# Mutations in a minibinder against a Microvirus nonstructural protein

The binder covered a patch of the Microvirus nonstructural protein where an exposed loop ran into a strand and then a short helix. The loop and strand mixed hydrophobic and charged side chains, and the helix presented acidic ones. The starting design, a 94-residue minibinder, laid its first two helices across this surface.

Target sequence: MNIKVYAIRDICTGYMTPTFEINDAVAIRNFEHAVTSVDSVLRSHASDFDLFRIGQYDSDTGRMMPVEMPILLRSGKDVLLDA

Starting binder sequence: DEREERRERLVRIIRQVIEEARELAEIYKDNRKAFERALKREIRYFKSFIKELGVEPEEVEEVFREELDKAGGRDDDEDAFRFLRFEFDEFLAQ

Predicted complex (target, then binder):
């Protein structure tokens, strides 16, 4: 079973600890919520953060399979504009 | 050999960009501005990444047109692919 792997990229420090989500829509929704949360450090510096899909994890074999290029799904800059 | 491997990588990357455009269109089907911003950002990131691969712009255009034609849906995908093509043409004009 392939589980999608995501990471938020901080322009200052690089990619943060990856997370697993069912699909892109859930990952985007969770990212947008985190960026708009009143108490989140992501909100105070939203323009520094972008959400990427970086790979897949096969739960049957234990293999990680990176995407050829990290795929930008949503920019924190745009979340604030669309809010 | 190395040129062929780069082209195969480019094909895989462009397929992912096209598929993600399709996913974003569904995710933002009721919010055109959010769709356009997300896709524009994806294309700008793609442009930056491709420069590091050392692929000629002409080859990028060729592969993009080929892969978009292969992926072409009918009416369901028309707006997403039209916007993707527009953004990609601006990228090549630079």
């Amino acid at each position: 079973m392939n589980i999608k792997v995501y990471a938020i990229r901080d322009i200052c420090t690089g990619y943060m600890t990856p997370t697993f989500e069912i699909n892109d829509a859930v990952a985007i929704r969770n990212f947008e919520h985190a960026v708009t949360s009143v108490d989140s450090v992501l909100r105070s510096h939203a323009s520094d953060f972008d959400l990427f899909r970086i790979g897949q994890y096969d739960s049957d074999t234990g293999r990680m399979m990176p995407v050829e290029m990290p795929i930008l799904l949503r920019s924190g800059k745009d979340v604030l504009l669309d809010a | 050999d190395e040129r062929e491997e780069r082209r195969e990588r480019l094909v895989r990357i462009i397929r992912q960009v096209i598929e993600e455009a399709r996913e974003l269109a569904e995710i933002y089907k009721d919010n055109r501005k959010a769709f356009e911003r997300a896709l524009k950002r994806e294309i700008r990131y793609f442009k930056s990444f491709i420069k590091e691969l050392g692929v000629e712009p002409e080859e990028v255009e060729e592969v993009f047109r080929e892969e978009l034609d292969k992926a072409g849906g009918r009416d369901d995908d028309e707006d997403a692919f039209r916007f993707l093509r527009f953004e990609f043409d601006e990228f090549l004009a630079q």

All structures, and all judgments of whether binding rose, fell or held, came from computation and not from measurement. Each variant was built on the running best, initially the starting design, and compared with it.

## Variant 1: Arg9Lys and Phe49Met

This pair was a predicted loss for binding. In binder helix 1, Arg9 had formed a salt bridge with target Glu68, and in helix 2, Phe49 had rested on target Met69 and Pro70. The variant could not be placed reliably on the target. Lysine kept the charge, so losing the rigid ring was a plausible cause, though the mutations were not separated.

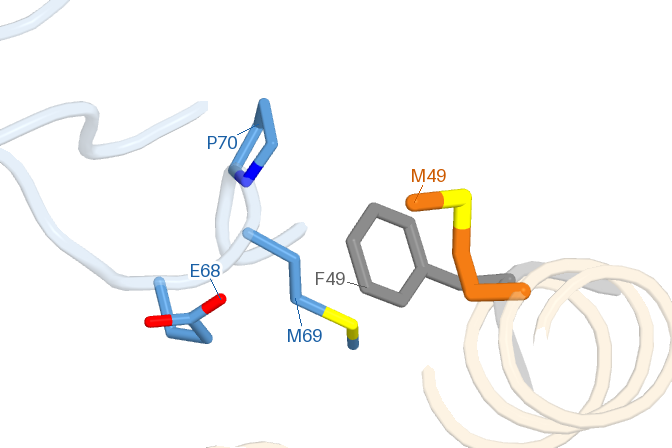
Phe49Met near target Glu68, Met69 and Pro70, with the old side chain gray, the new one orange and target residues blue. These views use one predicted model apiece and draw its polar contacts as dashes; the text counts only contacts that most of the models share.

## Variant 2: Glu42Asp

Glu42Asp likely disfavored complex formation. Glu42, in binder helix 2, had only grazed target Ile71 and Leu72, yet with aspartate no dependable model of the complex emerged. Such faint contacts did not explain the result.

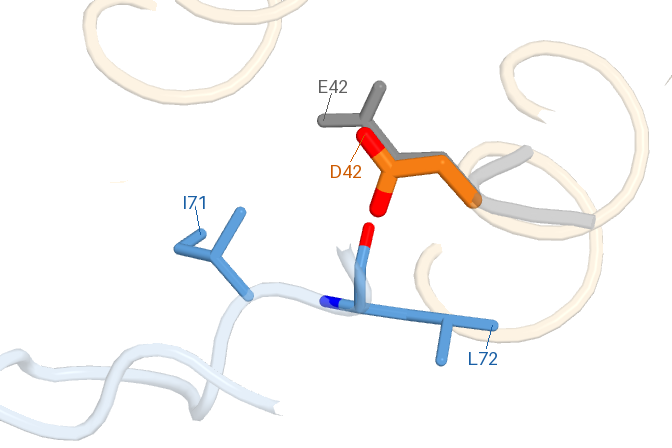
Glu42Asp beside target Ile71 and Leu72.

## Variant 3: Ile13Val

Ile13Val roughly matched the running best in predicted binding. Valine, in binder helix 1, lay against target Glu68 and Met69 as isoleucine had, suggesting that the extra carbon added little. It was not retained.

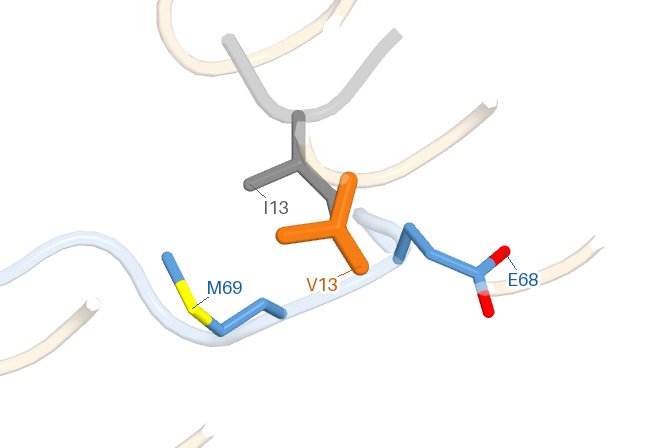
Ile13Val beside target Glu68 and Met69.

## Variant 4: Arg9Val

With Arg9Val, modelled binding appeared unaffected. Valine gave up the salt bridge to target Glu68 and made no lasting target contact, while binder Ile13 also slipped off Glu68. The bridge seemed dispensable, perhaps because binder Arg12 paired with the same glutamate. The starting design remained the running best.

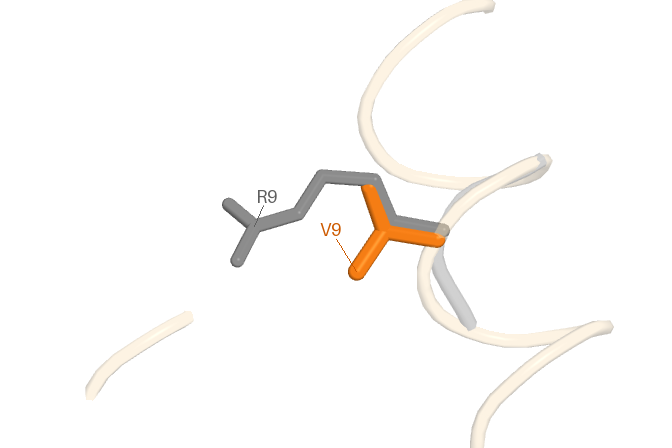
Arg9Val, with the old binder laid onto the new pose and no target residue close enough to draw.

## Variant 5: Phe46Leu and Phe49Val

These mutations seemed to hurt predicted binding. Both rings in binder helix 2 had pressed against target Met69, and Phe49 also against Pro70. With smaller aliphatic side chains, the binder had no reliable placement. Hydrophobicity alone was apparently insufficient at one or both positions.

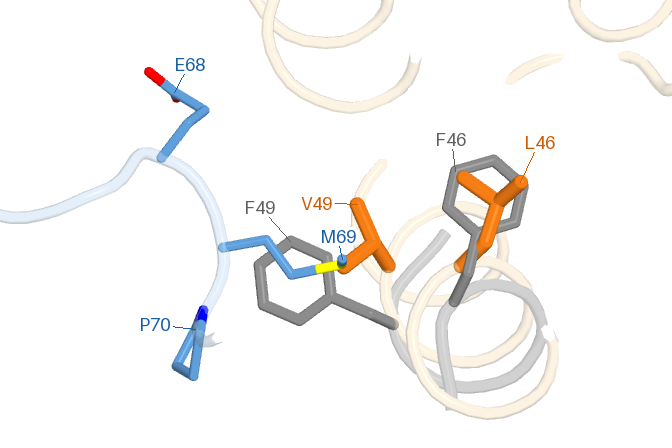
Phe46Leu and Phe49Val near target Glu68, Met69 and Pro70, with the variant laid onto the earlier design's pose.

## Variant 6: Phe46Tyr

Phe46Tyr counted as a setback for predicted binding. Binder Phe46 had contacted target Met69, and adding a hydroxyl left the bound arrangement uncertain. The site may have lacked room or a hydrogen-bonding partner for that group.

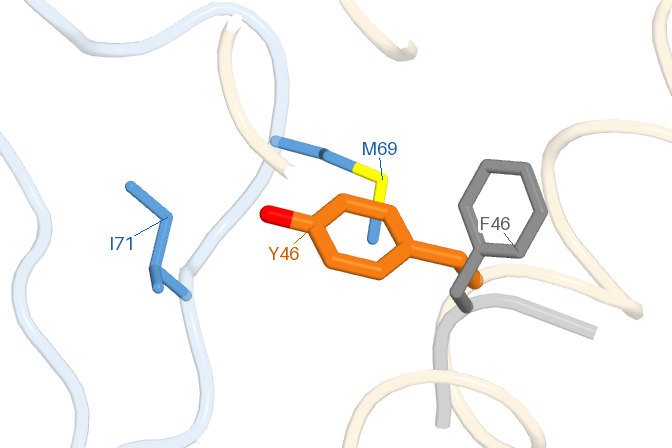
Phe46Tyr beside target Met69 and Ile71.

## Variant 7: Arg37Lys

Arg37Lys likely left complex formation unchanged. In binder helix 2, lysine preserved arginine's salt bridge to target Asp82 but not its packing against Asp78. Either cation appeared to suit this acidic helix, and the mutation was not kept.

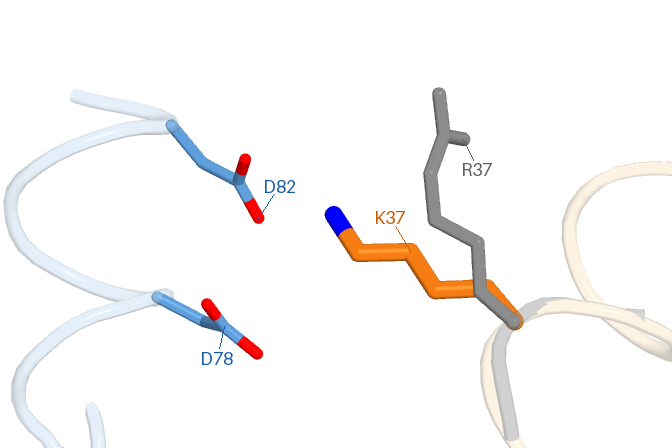
Arg37Lys near target Asp78 and Asp82, with the old binder laid onto the new pose.

## Variant 8: Arg41Gln

Arg41Gln stood level with the running best in computed binding. Arg41, in binder helix 2, had lain along target Ser75, Lys77 and Asp78, forming a salt bridge with Asp78. Glutamine merely brushed target Leu72 and Asp78. Relief of repulsion from Lys77 may have offset the lost bridge. The mutation was set aside.

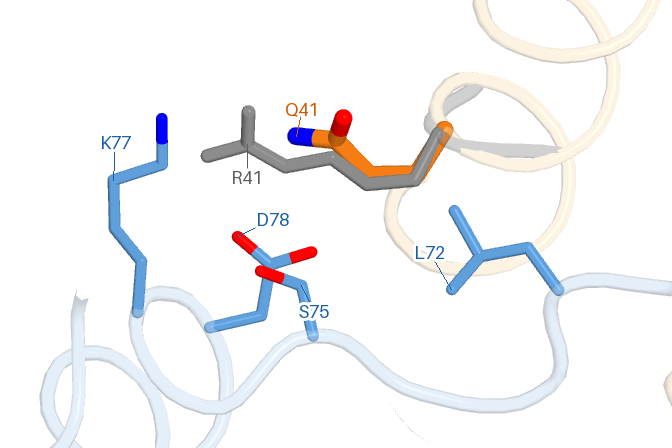
Arg41Gln among target Leu72, Ser75, Lys77 and Asp78.

## Variant 9: Val17Ala and Arg41Lys

With this pair, predicted binding fell sharply. No trustworthy complex was obtained. Val17, in binder helix 1, had made only marginal contact with target Met69, while binder Arg41 had bridged to target Asp78. Because position 41 had tolerated glutamine, suspicion fell on Val17Ala, which may have loosened packing between the binder's helices, but it was not tested alone.

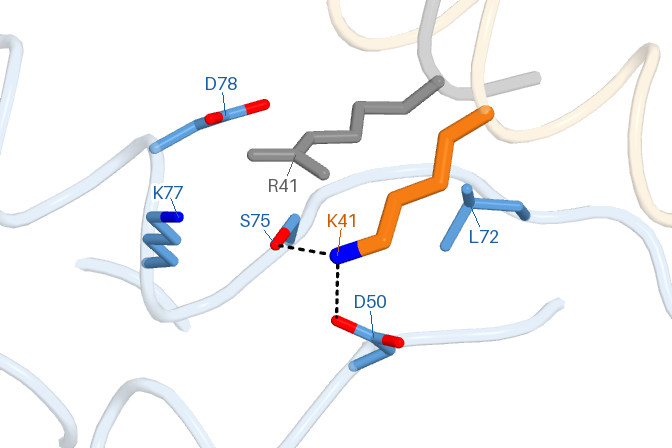
Arg41Lys among target Asp50, Leu72, Ser75, Lys77 and Asp78.

## Variant 10: Arg37Gln and Glu42Asn

These mutations seemed to help predicted binding. Binder Gln37 exchanged the salt bridge with target Asp82 for hydrogen bonds to Arg74 and Asp82, as an amide can both accept and donate. Binder Asn42 settled against target Leu72 and hydrogen-bonded to its backbone. Asparagine matches aspartate in size, so the contrast with Glu42Asp suggested a preference for the neutral amide.

Elsewhere, binder Tyr28 bonded to the backbone of target Leu73, binder Lys33 paired with target Asp82, and binder Tyr45 bonded to target Tyr15, while helix 1 shed some packing. Neither mutation could be credited alone, and both entered the running best.

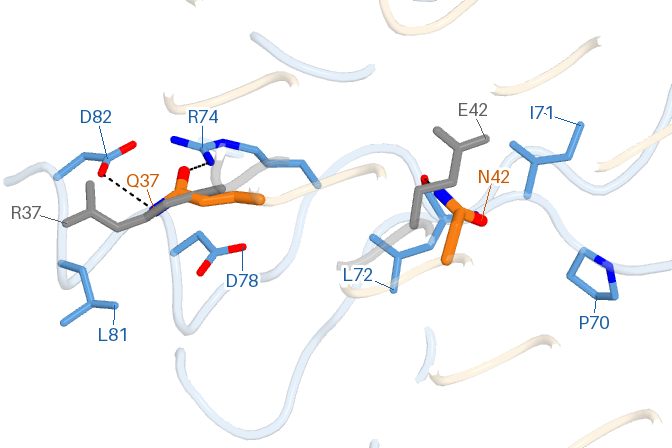
Arg37Gln and Glu42Asn near target Ile71, Leu72, Arg74, Asp78 and Asp82.

## Variant 11: Ala34His and Tyr45Phe

This pair was a predicted gain for binding. In binder helix 2, Ala34 had scarcely reached target Arg74, whereas histidine lay against it and hydrogen-bonded to both Arg74 and Asp82. Binder Phe45 lost the hydrogen bond to target Tyr15 but stayed on Phe52, Met69 and Pro70. The added polar contacts offered a plausible explanation, although neither mutation was isolated. Both were carried forward.

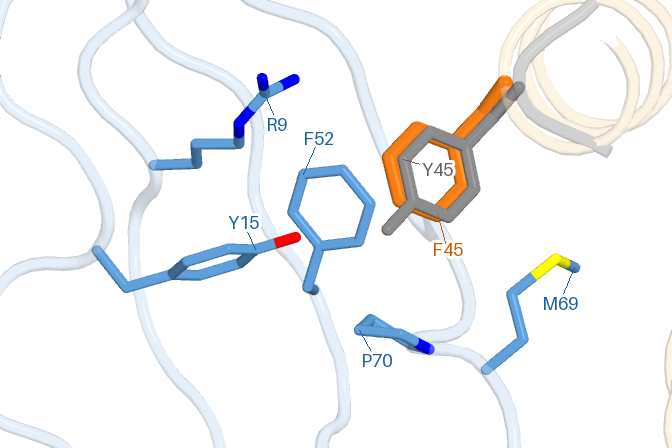
Tyr45Phe among target Arg9, Tyr15, Phe52, Met69 and Pro70.

## Variant 12: Gln37Phe and Phe45Val

These mutations likely worked against complex formation. Binder Phe37 still touched target Asp78 but could not hydrogen-bond to Arg74 or Asp82. Binder Val45 kept target Phe52 and Met69 but fell short of Pro70. Either loss could have contributed.

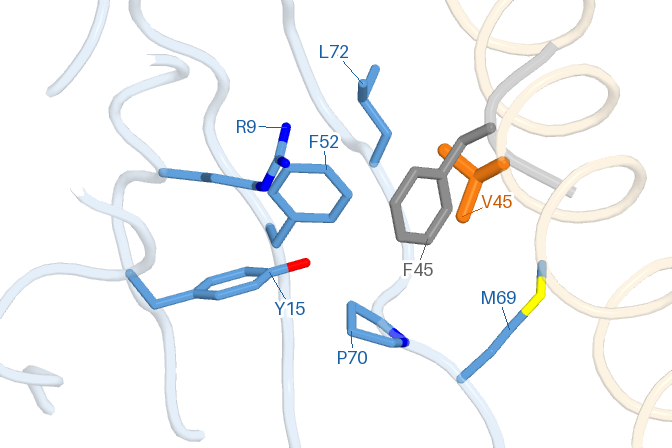
Phe45Val among target Tyr15, Phe52, Met69, Pro70 and Leu72.

## Variant 13: His34Trp and Gln37His

This variant underperformed the running best in predicted binding. Binder Trp34 lay against target Arg74 and Asp82 but hydrogen-bonded only to Asp82, and binder His37 retained only packing against target Asp78. Neither position now bonded to Arg74, which may have outweighed a restored salt bridge between binder Glu20 and target Arg53.

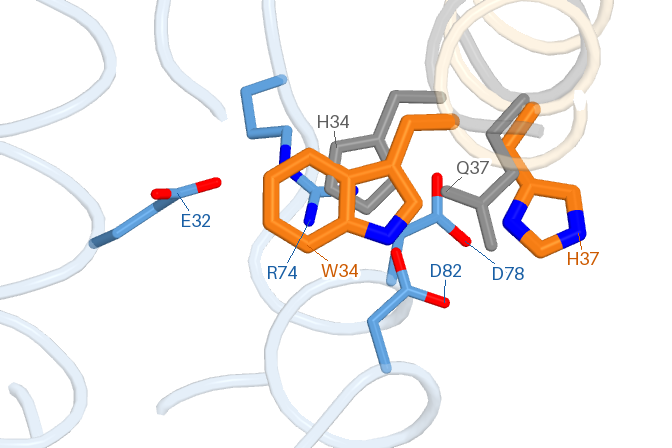
His34Trp and Gln37His near target Glu32, Arg74, Asp78 and Asp82.

## Variant 14: Phe45Ala and Phe49Arg

With these mutations, modelled binding appeared diminished. Binder Ala45 left target Phe52 and Pro70 and hardly reached Met69. Binder Arg49 stayed on Met69 and gained a salt bridge to target Glu68, but lost Pro70. The new charge pair apparently did not repay the loss of nonpolar cover.

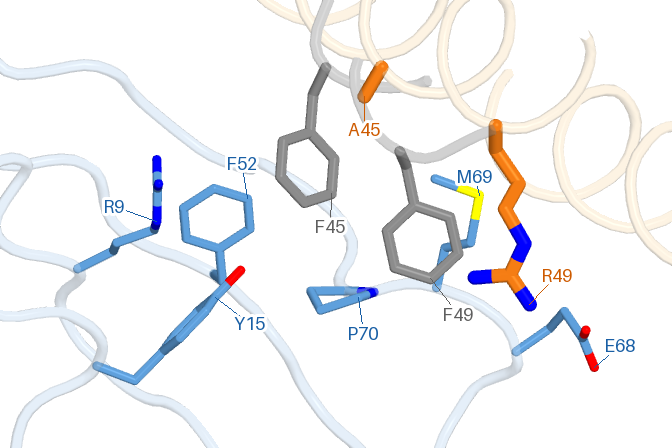
Phe45Ala and Phe49Arg near target Phe52, Glu68, Met69 and Pro70.

## Variant 15: Ile13Asn and Gln37Arg

This pair seemed to do little to predicted binding. Binder Asn13 kept only slight contact with target Glu68 and Met69. Binder Arg37 traded glutamine's hydrogen bonds for a salt bridge to target Asp82, touching Asp78 and Leu81, while binder His34 lost its bond to target Arg74. Arginine may therefore have been a fair substitute, unless opposing effects cancelled. Neither mutation was kept.

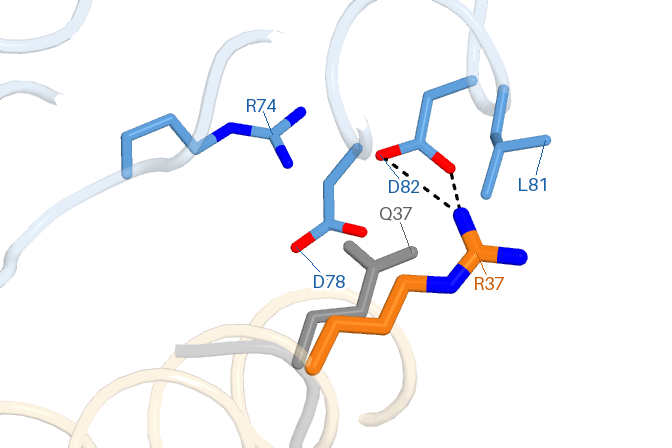
Gln37Arg among target Arg74, Asp78, Leu81 and Asp82.

## Variant 16: Glu20Ser

Glu20Ser rated as an improvement in predicted binding. Glu20, in binder helix 1, had rested on target Ile71. Serine only skimmed that residue, and binder Gln16 packed against it instead. Removing a carboxylate from beside a hydrophobic side chain may have lowered the cost of shedding water. The variant became the running best.

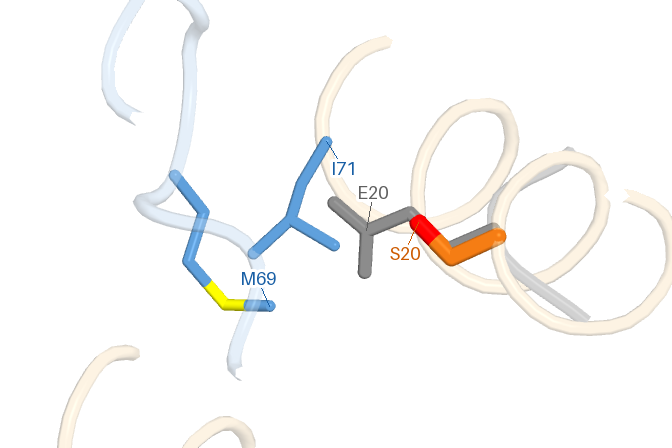
Glu20Ser beside target Met69 and Ile71.

## Variant 17: Ile13Val and Phe45Asn

These mutations likely had little effect on complex formation. Binder Val13 preserved the contacts with target Glu68 and Met69. Binder Asn45 kept Met69 but lost target Phe52 and Pro70, and binder Phe49 also left Pro70. The contacts did not explain this tolerance, which cautioned against blaming position 45 alone for earlier losses. The pair was not adopted.

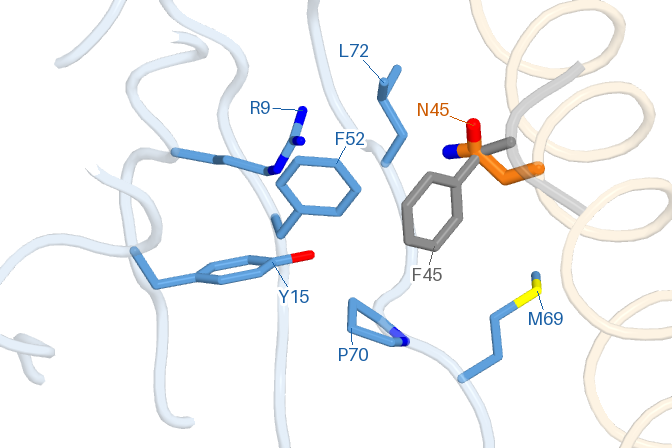
Phe45Asn among target Tyr15, Phe52, Met69, Pro70 and Leu72.

## Variant 18: Tyr28Phe and Leu68Ile

This variant was on a par with the running best in predicted binding. In binder helix 1, Phe28 lost tyrosine's hydrogen bond to the backbone of target Leu73 and packed against target Ile28, possibly an even exchange. Binder position 68, in helix 3, made no persistent target contact with either side chain. Neither mutation was retained.

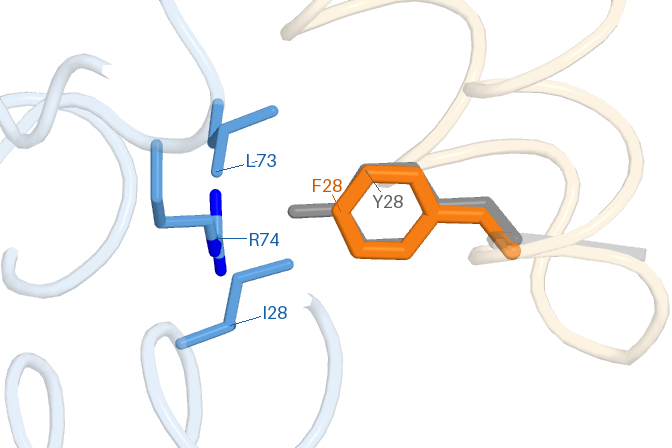
Tyr28Phe near target Ile28, Leu73 and Arg74.

## Variant 19: Ile13Val

With Ile13Val on the updated background, computed binding again appeared unchanged. Binder Val13 maintained the contacts with target Glu68 and Met69, consistent with tolerance of a smaller branched side chain. Isoleucine was kept.

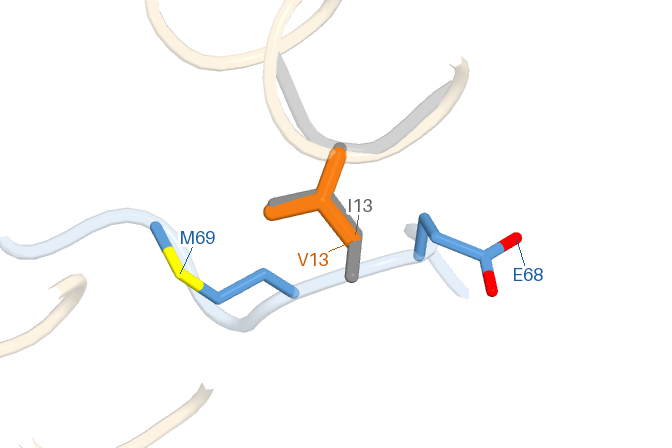
Ile13Val against target Glu68 and Met69.

## The overall best design

The best design was variant 16, carrying Glu20Ser, Ala34His, Arg37Gln, Glu42Asn and Tyr45Phe. Its predicted binding was far better than that of the starting design, and its interface was modelled with confidence.

Final binder sequence: DEREERRERLVRIIRQVIESARELAEIYKDNRKHFEQALKRNIRFFKSFIKELGVEPEEVEEVFREELDKAGGRDDDEDAFRFLRFEFDEFLAQ

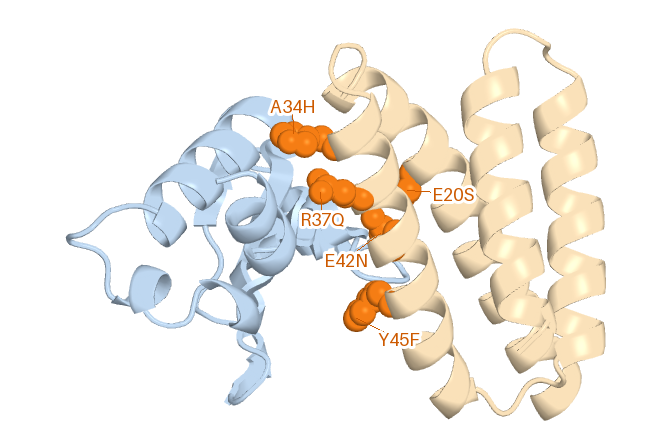
The final complex, with the target pale blue, the binder pale orange and side chains that differ from the start as orange spheres.

## What the predictions favored

The predictions favored nonpolar cover for target Met69 and Pro70, supplied by phenylalanines at binder positions 45, 46 and 49. Every variant altering Phe46 or Phe49 fared worse, although only Phe46Tyr was isolated. Position 45 was less strict, accepting asparagine in one pair.

Around target Arg74 and Asp82, they favored polar side chains able to hydrogen-bond: binder His34, and Gln37 or a cation in its place. Along the target strand, they favored binder Asn42 facing the Leu72 backbone and a small, uncharged Ser20 beside Ile71. Binder positions 9, 13, 28 and 41 tolerated some substitution.

The predictions argued against aspartate at binder position 42, tyrosine at 46 and replacement of Phe49. On evidence from paired mutations only, they also discouraged aromatic rings at 37, tryptophan at 34 and trimming Val17.